Antibody variants against a DUF3846 domain-containing protein

How does an antibody cover a surface where charged and oily groups sit side by side? That is the problem posed by this site on a DUF3846 domain-containing protein, where several carboxylates and a lysine lie among leucines and aromatic rings. Covering a leucine is usually favorable, but covering a charge strips away its water, and something has to pay for that.

Here is the target: MKLYEVGCIVKDVQPKNGEKISLEEAQALVDGYVELVHLNDDNILLCDEEGLLKHKPINTLATIQARGLGWKGSYLVGSVLFLKDKEF

And here is our starting antibody Fv: VH: EVQLVQSGAEVKKPGASVKVSCKASGYSVTEHATHWVRQAPGQGLEWIGGIEARNGRTYYRRKFQGRVTMTADTSTSTVYMELSSLRSEDTAVYYCARLVVGYYPTPGKESYWGQGTLVTVSS VL: DVQVTQSPSSLSASVGDRVTITCRSSQSLDDPDDLFSISWYLHKPGKAPQLLIYDASIRASGVPDRFSGSGSGTDFTLTISSLQPEDFATYYCLQVSSGTITFGQGTKVEIK

Co-folded model of the target and the binder:
């Protein structure tokens, strides 16, 4: 699974307990309560459900990646975690 | 089974403070942000602010900055909103709520509102 | 501070009518410094509000095709193409922007 941080930073992330990331781990990575978005081919993304309210900056690279996976929204903000549905 | 239960109605004089409680059941307040919204007589809804109880982070509408304080007691799954320096125009029903404000709602999420707490500010 | 003006405050309509509800924001999609989200909710007394449209134009899962949203500049519109009996309710727009959430005043859609 890959964490997209603001500033065009992409990190590989390994869950602590096997193949699934916990809610607590996901919340720490996105720095907020998690919003789950379904994408193409069992891909999902997790982001801060209140990132706009918190004035988090636009994540251009995550936005491009999400659109390449079928997302139709305008912009993603803050840190974004990309993974498979079964990994969460 | 999700419920937000608020403390009872209050009557206050101008210049006083009021503290309204909101107890969540069916979930913990550390799992979702809690927002406070008021409705004055004959008016629309007005957002006051919100709290992330998991880390104590708060965010207030600028109009209320300096007069509002939100806190949480995670052991009782309870959030509090305190509004100080009350004026007659603060007379309203005050709601706590879980709002759906993200880009995509997660399946099974809904907005939930407390029953409201009438705060009356009069001489 | 961000202001959102919803119109009309109420309307009367018949089943099958086309209904249009508008929100006007003090912020504009034409301003690159303004980042905000517009959503539309349906609300009936005693029930949780139901999300219809998010990000101005995207229908939420399970929402019928008769509901559509659009937005340009400061103006955002909810359209119901053919009103059904279950659509008589109060409709709210909601704007999420940096540091604030702003509700419209609501539009009550009543049976004629």
């Amino acid at each position: 699974m890959k964490l997209y941080e603001v500033g065009c930073i992409v990190k590989d992330v390994q869950p602590k307990n096997g193949e699934k990331i916990s809610l607590e781990e996901a919340q720490a990575l996105v720095d907020g309560y998690v919003e789950l978005v379904h994408l193409n081919d069992d891909n999902i993304l997790l982001c801060d459900e209140e990132g706009l309210l918190k004035h988090k900056p636009i994540n251009t690279l995550a936005t491009i990646q999400a659109r390449g996976l079928g997302w139709k929204g305008s912009y993603l903000v803050g840190s974004v975690l990309f993974l498979k549905d079964k990994e969460f | 089974e999700v419920q937000l239960v608020q403390s009872g109605a209050e009557v206050k004089k101008p210049g006083a403070s009021v503290k309204v409680s909101c107890k969540a059941s069916g979930y913990s307040v550390t799992e979702h942000a809690t927002h406070w919204v008021r409705q004055a007589p004959g008016q629309g809804l007005e957002w006051i602010g919100g709290i992330e109880a998991r880390n104590g982070r708060t965010y207030y509408r600028r109009k209320f900055q300096g007069r509002v304080t939100m806190t949480a007691d995670t052991s009782t799954s309870t959030v509090y909103m305190e509004l100080s320096s009350l004026r007659s125009e603060d007379t309203a029903v005050y709601y706590c709520a879980r709002l759906v404000v993200g880009y995509y709602p997660t399946p099974g999420k809904e907005s939930y509102w407390g029953q409201g707490t009438l705060v009356t500010v009069s001489s | 501070d961000v202001q959102v003006t919803q119109s009309p405050s109420s309307l009367s309509a018949s089943v099958g009518d086309r209904v249009t509800i508008t929100c006007r924001s003090s912020q504009s999609l034409d301003d690159p410094d303004d980042l905000f989200s517009i959503s539309w909710y349906l609300h009936k007394p005693g029930k949780a509000p139901q999300l219809l449209i998010y990000d101005a134009s995207i229908r939420a899962s399970g929402v019928p095709d008769r509901f559509s949203g659009s937005g340009s500049g400061t103006d955002f519109t909810l359209t119901i193409s053919s009103l059904q009996p279950e659509d008589f309710a109060t409709y709210y727009c909601l704007q999420v922007s940096s540091g604030t959430i702003t509700f419209g005043q609501g539009t009550k859609v009543e049976i004629k």

Antibody residues carry HC for the heavy chain or LC for the light chain, and numbering runs sequentially along each chain. All the structures and binding outcomes we discuss come from computation, and none has been measured. Each variant is made from, and compared with, the best design so far, which we call the parent sequence.

1. We begin with HC p.Arg54Ser/p.Gly102Arg. In CDR-H2, the arginine forms a salt bridge with target Asp31 and lies against Gly32 and Tyr33; in CDR-H3, the glycine just grazes target Glu49. This variant is predicted to bind worse. HC Ser54 hydrogen-bonds to target Tyr33 and HC Arg102 pairs with target Glu35, but the Asp31 bridge is gone, and HC Tyr103 leaves target Leu52. The new ion pair apparently cannot cover the losses, though we cannot blame either substitution alone.

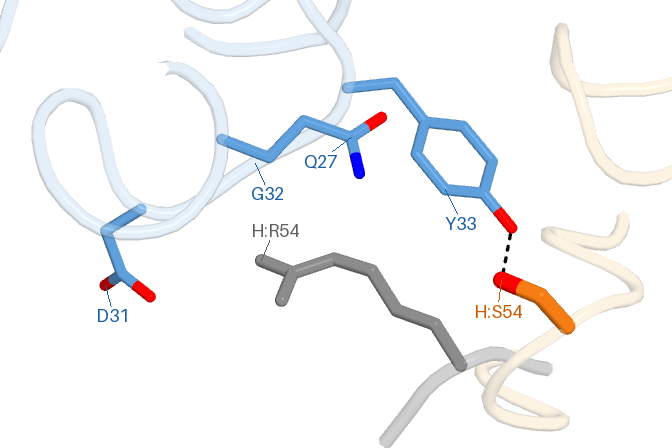
HC p.Arg54Ser, with the old side chain gray, the new one orange, and target Gln27, Asp31, Gly32 and Tyr33 blue. These views use one predicted model apiece and draw its polar contacts as dashes; the text goes by what most predictions agree on, which may be fewer bonds.

2. Next comes HC p.Tyr104Phe/LC p.Val96Phe. The CDR-H3 tyrosine rests on target Val37, and the CDR-L3 valine on target Leu53. The prediction is worse binding. No reliable bound arrangement emerges, so we have no new contacts to inspect. The missing hydroxyl, the extra light-chain bulk, or both could be responsible.

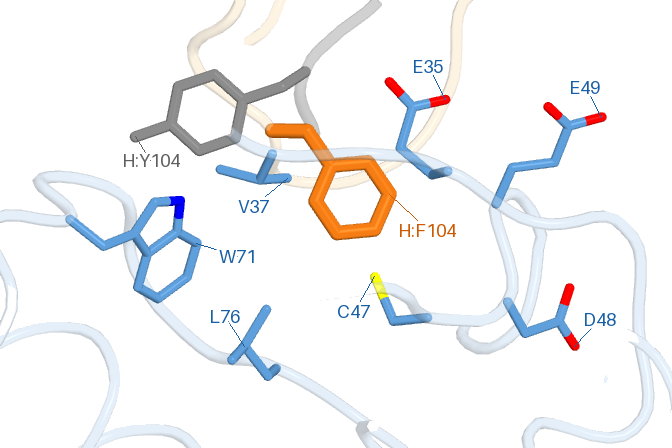
HC p.Tyr104Phe, with target residues including Val37, Asp48 and Trp71.

3. Now consider LC p.Leu35Trp/p.Ser98Trp. The CDR-L1 leucine touches target Leu52 and Ile58, while the CDR-L3 serine hydrogen-bonds to target His55. This pair is predicted to bind worse. LC Trp35 meets target Leu52, Tyr75 and Val77, and LC Trp98 meets target Leu52 and His55. Both rings find partners, but the Ile58 contact and the hydrogen bond disappear, perhaps because so much bulk alters the fit.

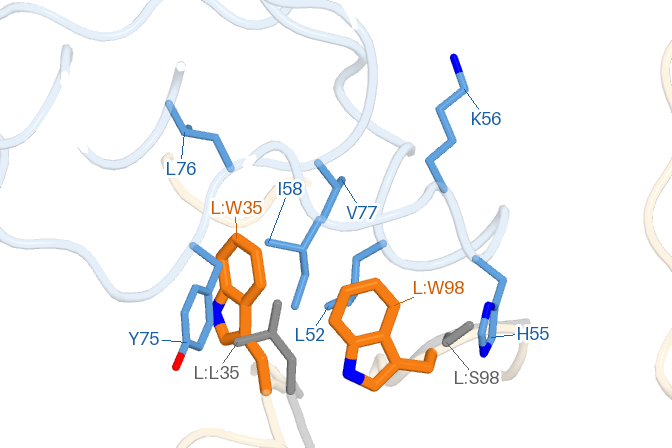
LC p.Leu35Trp/p.Ser98Trp near target Leu52, His55, Ile58 and Tyr75, with the old binder overlaid on the new pose.

4. HC p.Pro107Leu replaces a CDR-H3 proline that makes no lasting contact with the target. Predicted binding is about the same, and we keep the proline. The leucine finds no steady partner either, which may explain the indifference. Nearby, HC Tyr104 gains contact with target Leu76 and HC Thr106 hydrogen-bonds to target Glu35, without evident benefit.

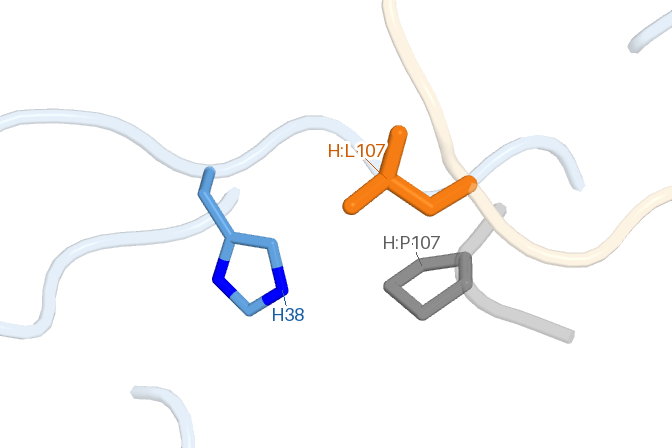
HC p.Pro107Leu, shown with target His38.

5. With HC p.Tyr104Glu, an acid replaces the ring that lies against target Val37. The variant is predicted to bind worse. Its placement on the target is uncertain, but a carboxylate would plausibly be a poor match for a nonpolar patch with acidic neighbors.

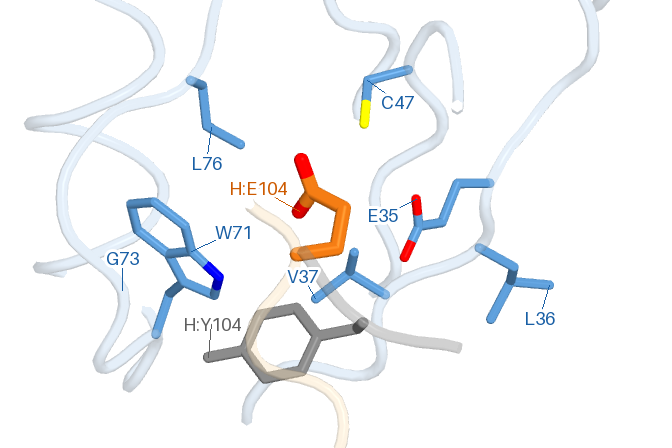
HC p.Tyr104Glu, with target residues including Glu35, Val37, Cys47 and Leu76.

6. HC p.Gly102Ser adds a small side chain where glycine only brushes target Glu49. This one is predicted to bind better, and it becomes the parent sequence. The serine hydrogen-bonds to target Glu35, and HC Glu52 no longer sits close to the like charge of target Asp48. A hydroxyl probably suits this spot because it offers the carboxylate a partner while taking little room.

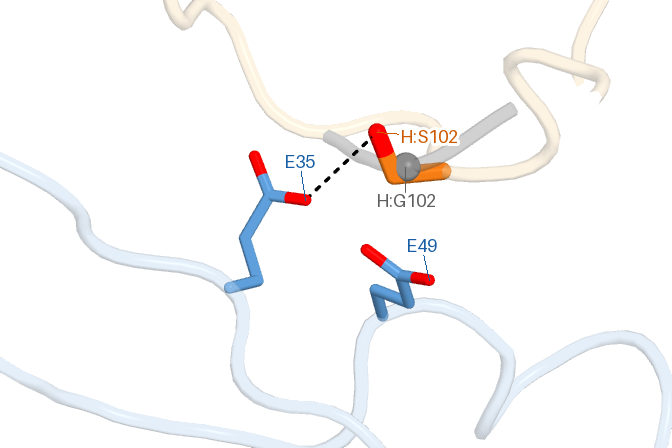
HC p.Gly102Ser beside target Glu35 and Glu49.

7. We turn to CDR-H2 for HC p.Glu52Gln. The glutamate leans on target Tyr33 and forms a salt bridge with target Lys54. Binding is predicted to be worse. Glutamine keeps both partners, but the bridge becomes a hydrogen bond, and HC Ser102 loses its bond to target Glu35. Since the two side chains are nearly the same shape, the charge is likely what matters.

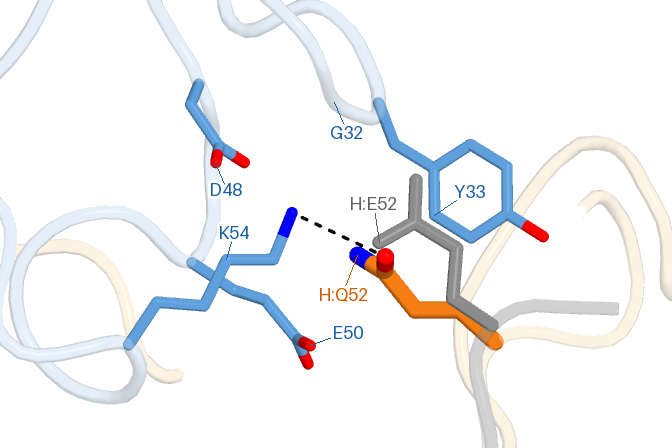
HC p.Glu52Gln among target Tyr33, Asp48, Glu50 and Lys54.

8. LC p.Leu35Val/p.Phe36His changes two neighbors in CDR-L1. In the parent sequence, the leucine contacts target Leu52, Ile58 and Tyr75, and the phenylalanine hardly reaches target Leu52. Together they give a variant predicted to bind worse. The valine misses Ile58, and the histidine stays marginal. LC Val96 gains contact with target Leu52 and Leu53, but HC Ser102 loses its hydrogen bond and HC Glu52 again approaches target Asp48. Shorter reach may contribute, although the two substitutions cannot be separated.

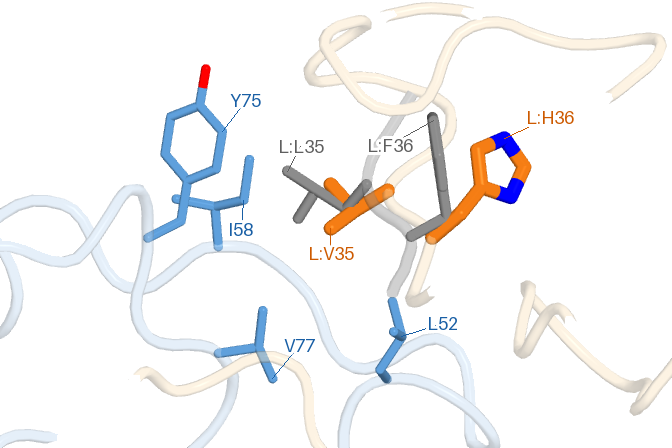
LC p.Leu35Val/p.Phe36His with target Leu52, Ile58, Tyr75 and Val77.

9. HC p.Glu52Ser puts a small hydroxyl side chain in place of the glutamate that engages target Tyr33 and Lys54. The model predicts worse binding. Serine hydrogen-bonds to Tyr33, but the salt bridge is lost, and HC Arg54 now sits near the positive target Lys54. Other contacts go too, including the bond from HC His35 to target Glu50. The acid seems to balance the positive charges around it.

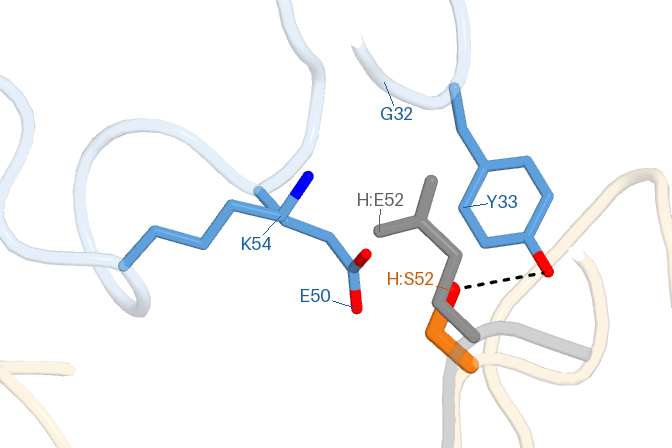
HC p.Glu52Ser with target Gly32, Tyr33, Glu50 and Lys54.

10. What about LC p.Ser98Met, at the serine that hydrogen-bonds to target His55? Predicted binding is essentially unchanged, so the parent sequence stays. Methionine lies against target Leu52 and His55, suggesting a roughly even trade of a hydrogen bond for nonpolar contact.

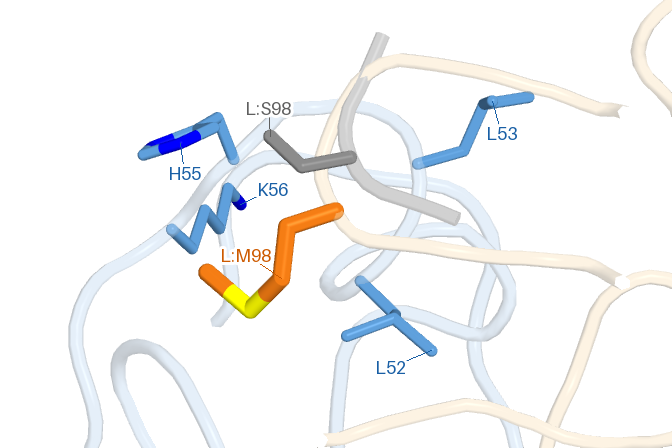
LC p.Ser98Met alongside target Leu52, Leu53, His55 and Lys56.

11. Now take HC p.Tyr103Ile/LC p.Ser98Pro. The CDR-H3 tyrosine touches target Leu52 and Tyr75 and hydrogen-bonds to the latter's backbone; the serine bonds to target His55. The variant is predicted to bind better, and both substitutions carry forward. HC Ile103 and LC Pro98 each contact target Leu52, and the proline also meets His55. Both old hydrogen bonds are gone, while HC Tyr104 gains one to the backbone of target Val77. Compact nonpolar groups may fit well around that leucine, but the credit belongs to the pair.

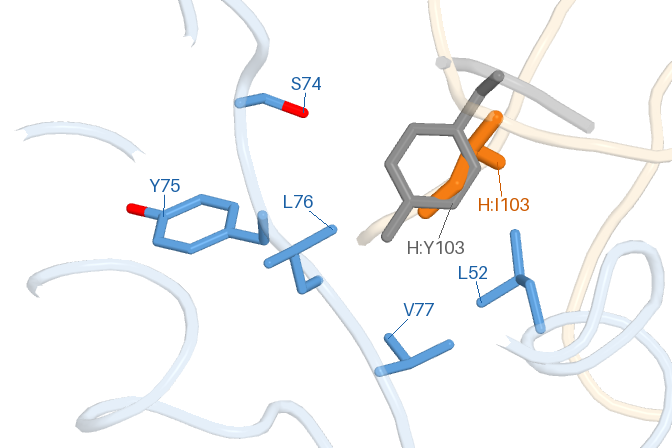
HC p.Tyr103Ile near target Leu52, Tyr75 and Val77.

12. LC p.Ser37Thr adds a methyl group to a CDR-L1 residue with no consistent target partner. It is predicted to bind about as well, and we do not retain it. Threonine only skims target Leu52, probably too lightly to matter.

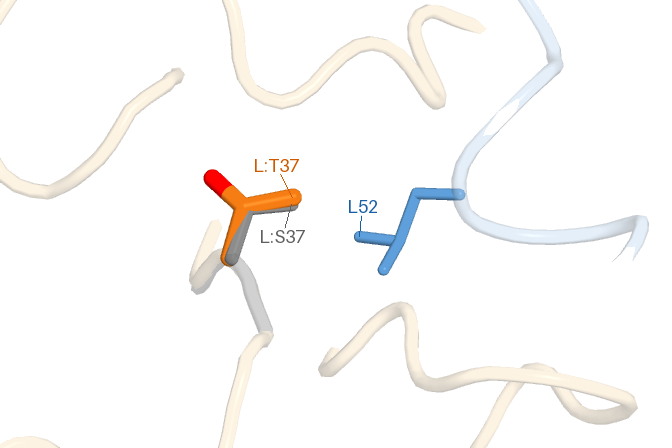
LC p.Ser37Thr, shown with target Leu52.

13. HC p.Pro105Gly removes a CDR-H3 ring that rests on target Gly73. Better binding is predicted, giving us a new parent sequence. Glycine has no steady contact itself, so consider its neighbors. HC Tyr104 gives up its packing against target Trp71 and its bond to target Val77; it now hydrogen-bonds to the backbone of target Asp48 and, through its own backbone, to Trp71. HC Ser102 also gains contact with target Glu49. Glycine's flexibility may let the loop settle more favorably.

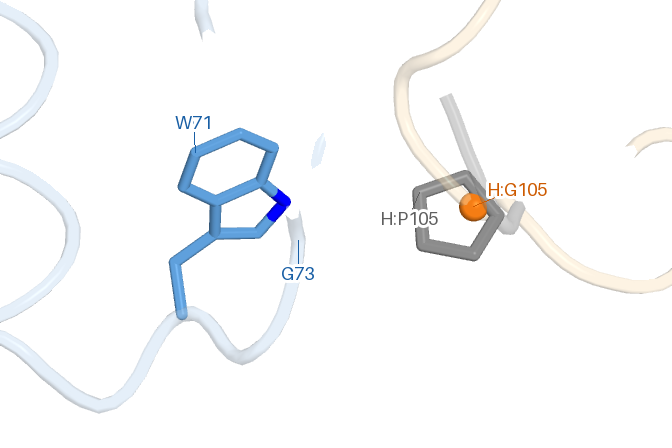
HC p.Pro105Gly with target Trp71 and Gly73.

14. HC p.Arg57Lys exchanges one base for another at a CDR-H2 salt bridge to target Asp31. The binding prediction hardly moves, and arginine stays. Lysine makes only glancing contact with that aspartate, so this particular bridge may contribute little.

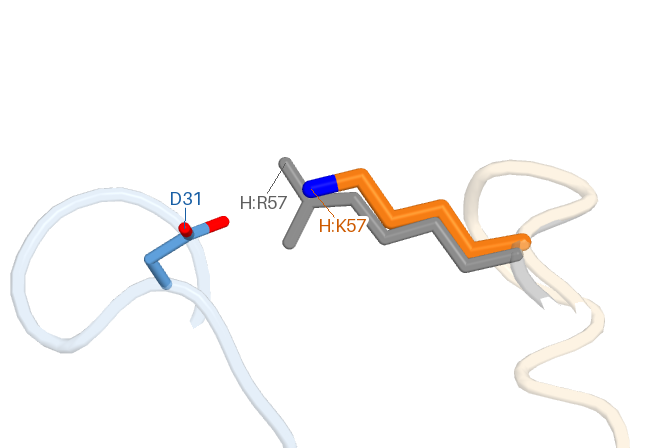
HC p.Arg57Lys beside target Asp31.

15. In HC p.Tyr104Met/LC p.Pro98Leu, we replace a tyrosine that contacts target Glu35, Cys47, Leu76 and Val77 and bonds to Asp48 and Trp71, along with a proline touching target Leu52 and His55. This variant is predicted to bind far worse. The leucine keeps the proline's partners. Methionine retains much of the tyrosine's packing but loses the bond to the Asp48 backbone, and elsewhere LC Val96 leaves target Leu52. Losing the ring and its hydroxyl is a plausible cause, though the light-chain substitution may share the blame.

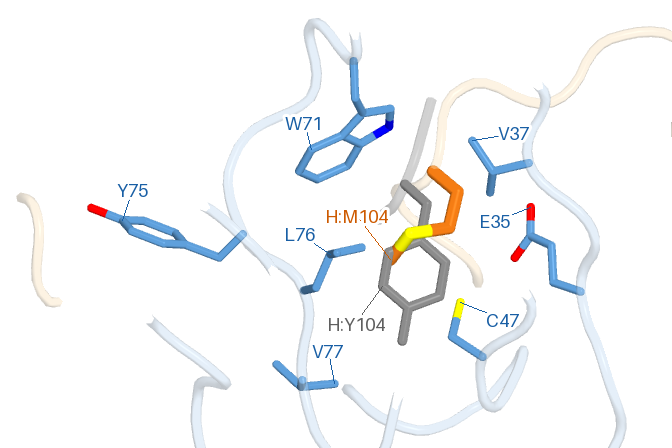
HC p.Tyr104Met among target Glu35, Val37, Cys47, Trp71 and Leu76.

The best design overall is therefore variant 13, carrying HC p.Gly102Ser/p.Tyr103Ile/p.Pro105Gly and LC p.Ser98Pro. It is predicted to bind far better than the start, with a confidently modelled interface.

Here is its sequence: VH: EVQLVQSGAEVKKPGASVKVSCKASGYSVTEHATHWVRQAPGQGLEWIGGIEARNGRTYYRRKFQGRVTMTADTSTSTVYMELSSLRSEDTAVYYCARLVVSIYGTPGKESYWGQGTLVTVSS VL: DVQVTQSPSSLSASVGDRVTITCRSSQSLDDPDDLFSISWYLHKPGKAPQLLIYDASIRASGVPDRFSGSGSGTDFTLTISSLQPEDFATYYCLQVSPGTITFGQGTKVEIK

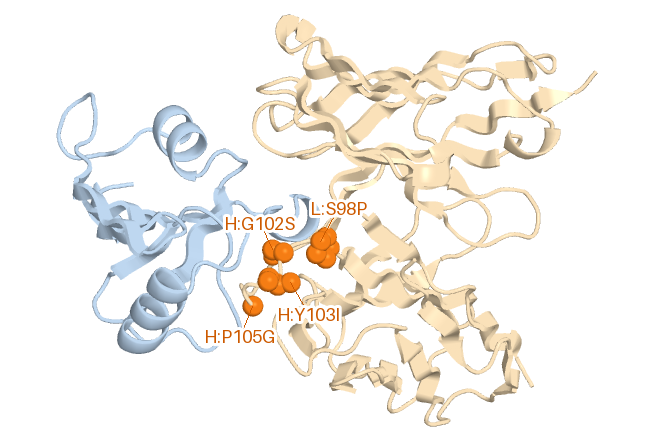
The whole final complex, with the target pale blue, the binder pale orange, and side chains that differ from the start as orange spheres.

So what does this target want? In CDR-H2, the predictions favor an acid at HC 52 facing target Lys54, with HC Arg54 retained beside target Asp31 and Tyr33. In CDR-H3, they favor a small hydrogen-bond donor at HC 102 for target Glu35, tyrosine at HC 104 for both packing and hydrogen bonding, and glycine at HC 105. Around target Leu52, they favor moderately sized nonpolar groups: leucine at LC 35, and HC Ile103 together with LC Pro98.

The predictions argue against neutralizing HC 52 or placing an acid at HC 104. Less firmly, since the evidence comes from paired substitutions, they discourage other replacements of HC Tyr104 and large aromatic rings at LC 35, 96 and 98.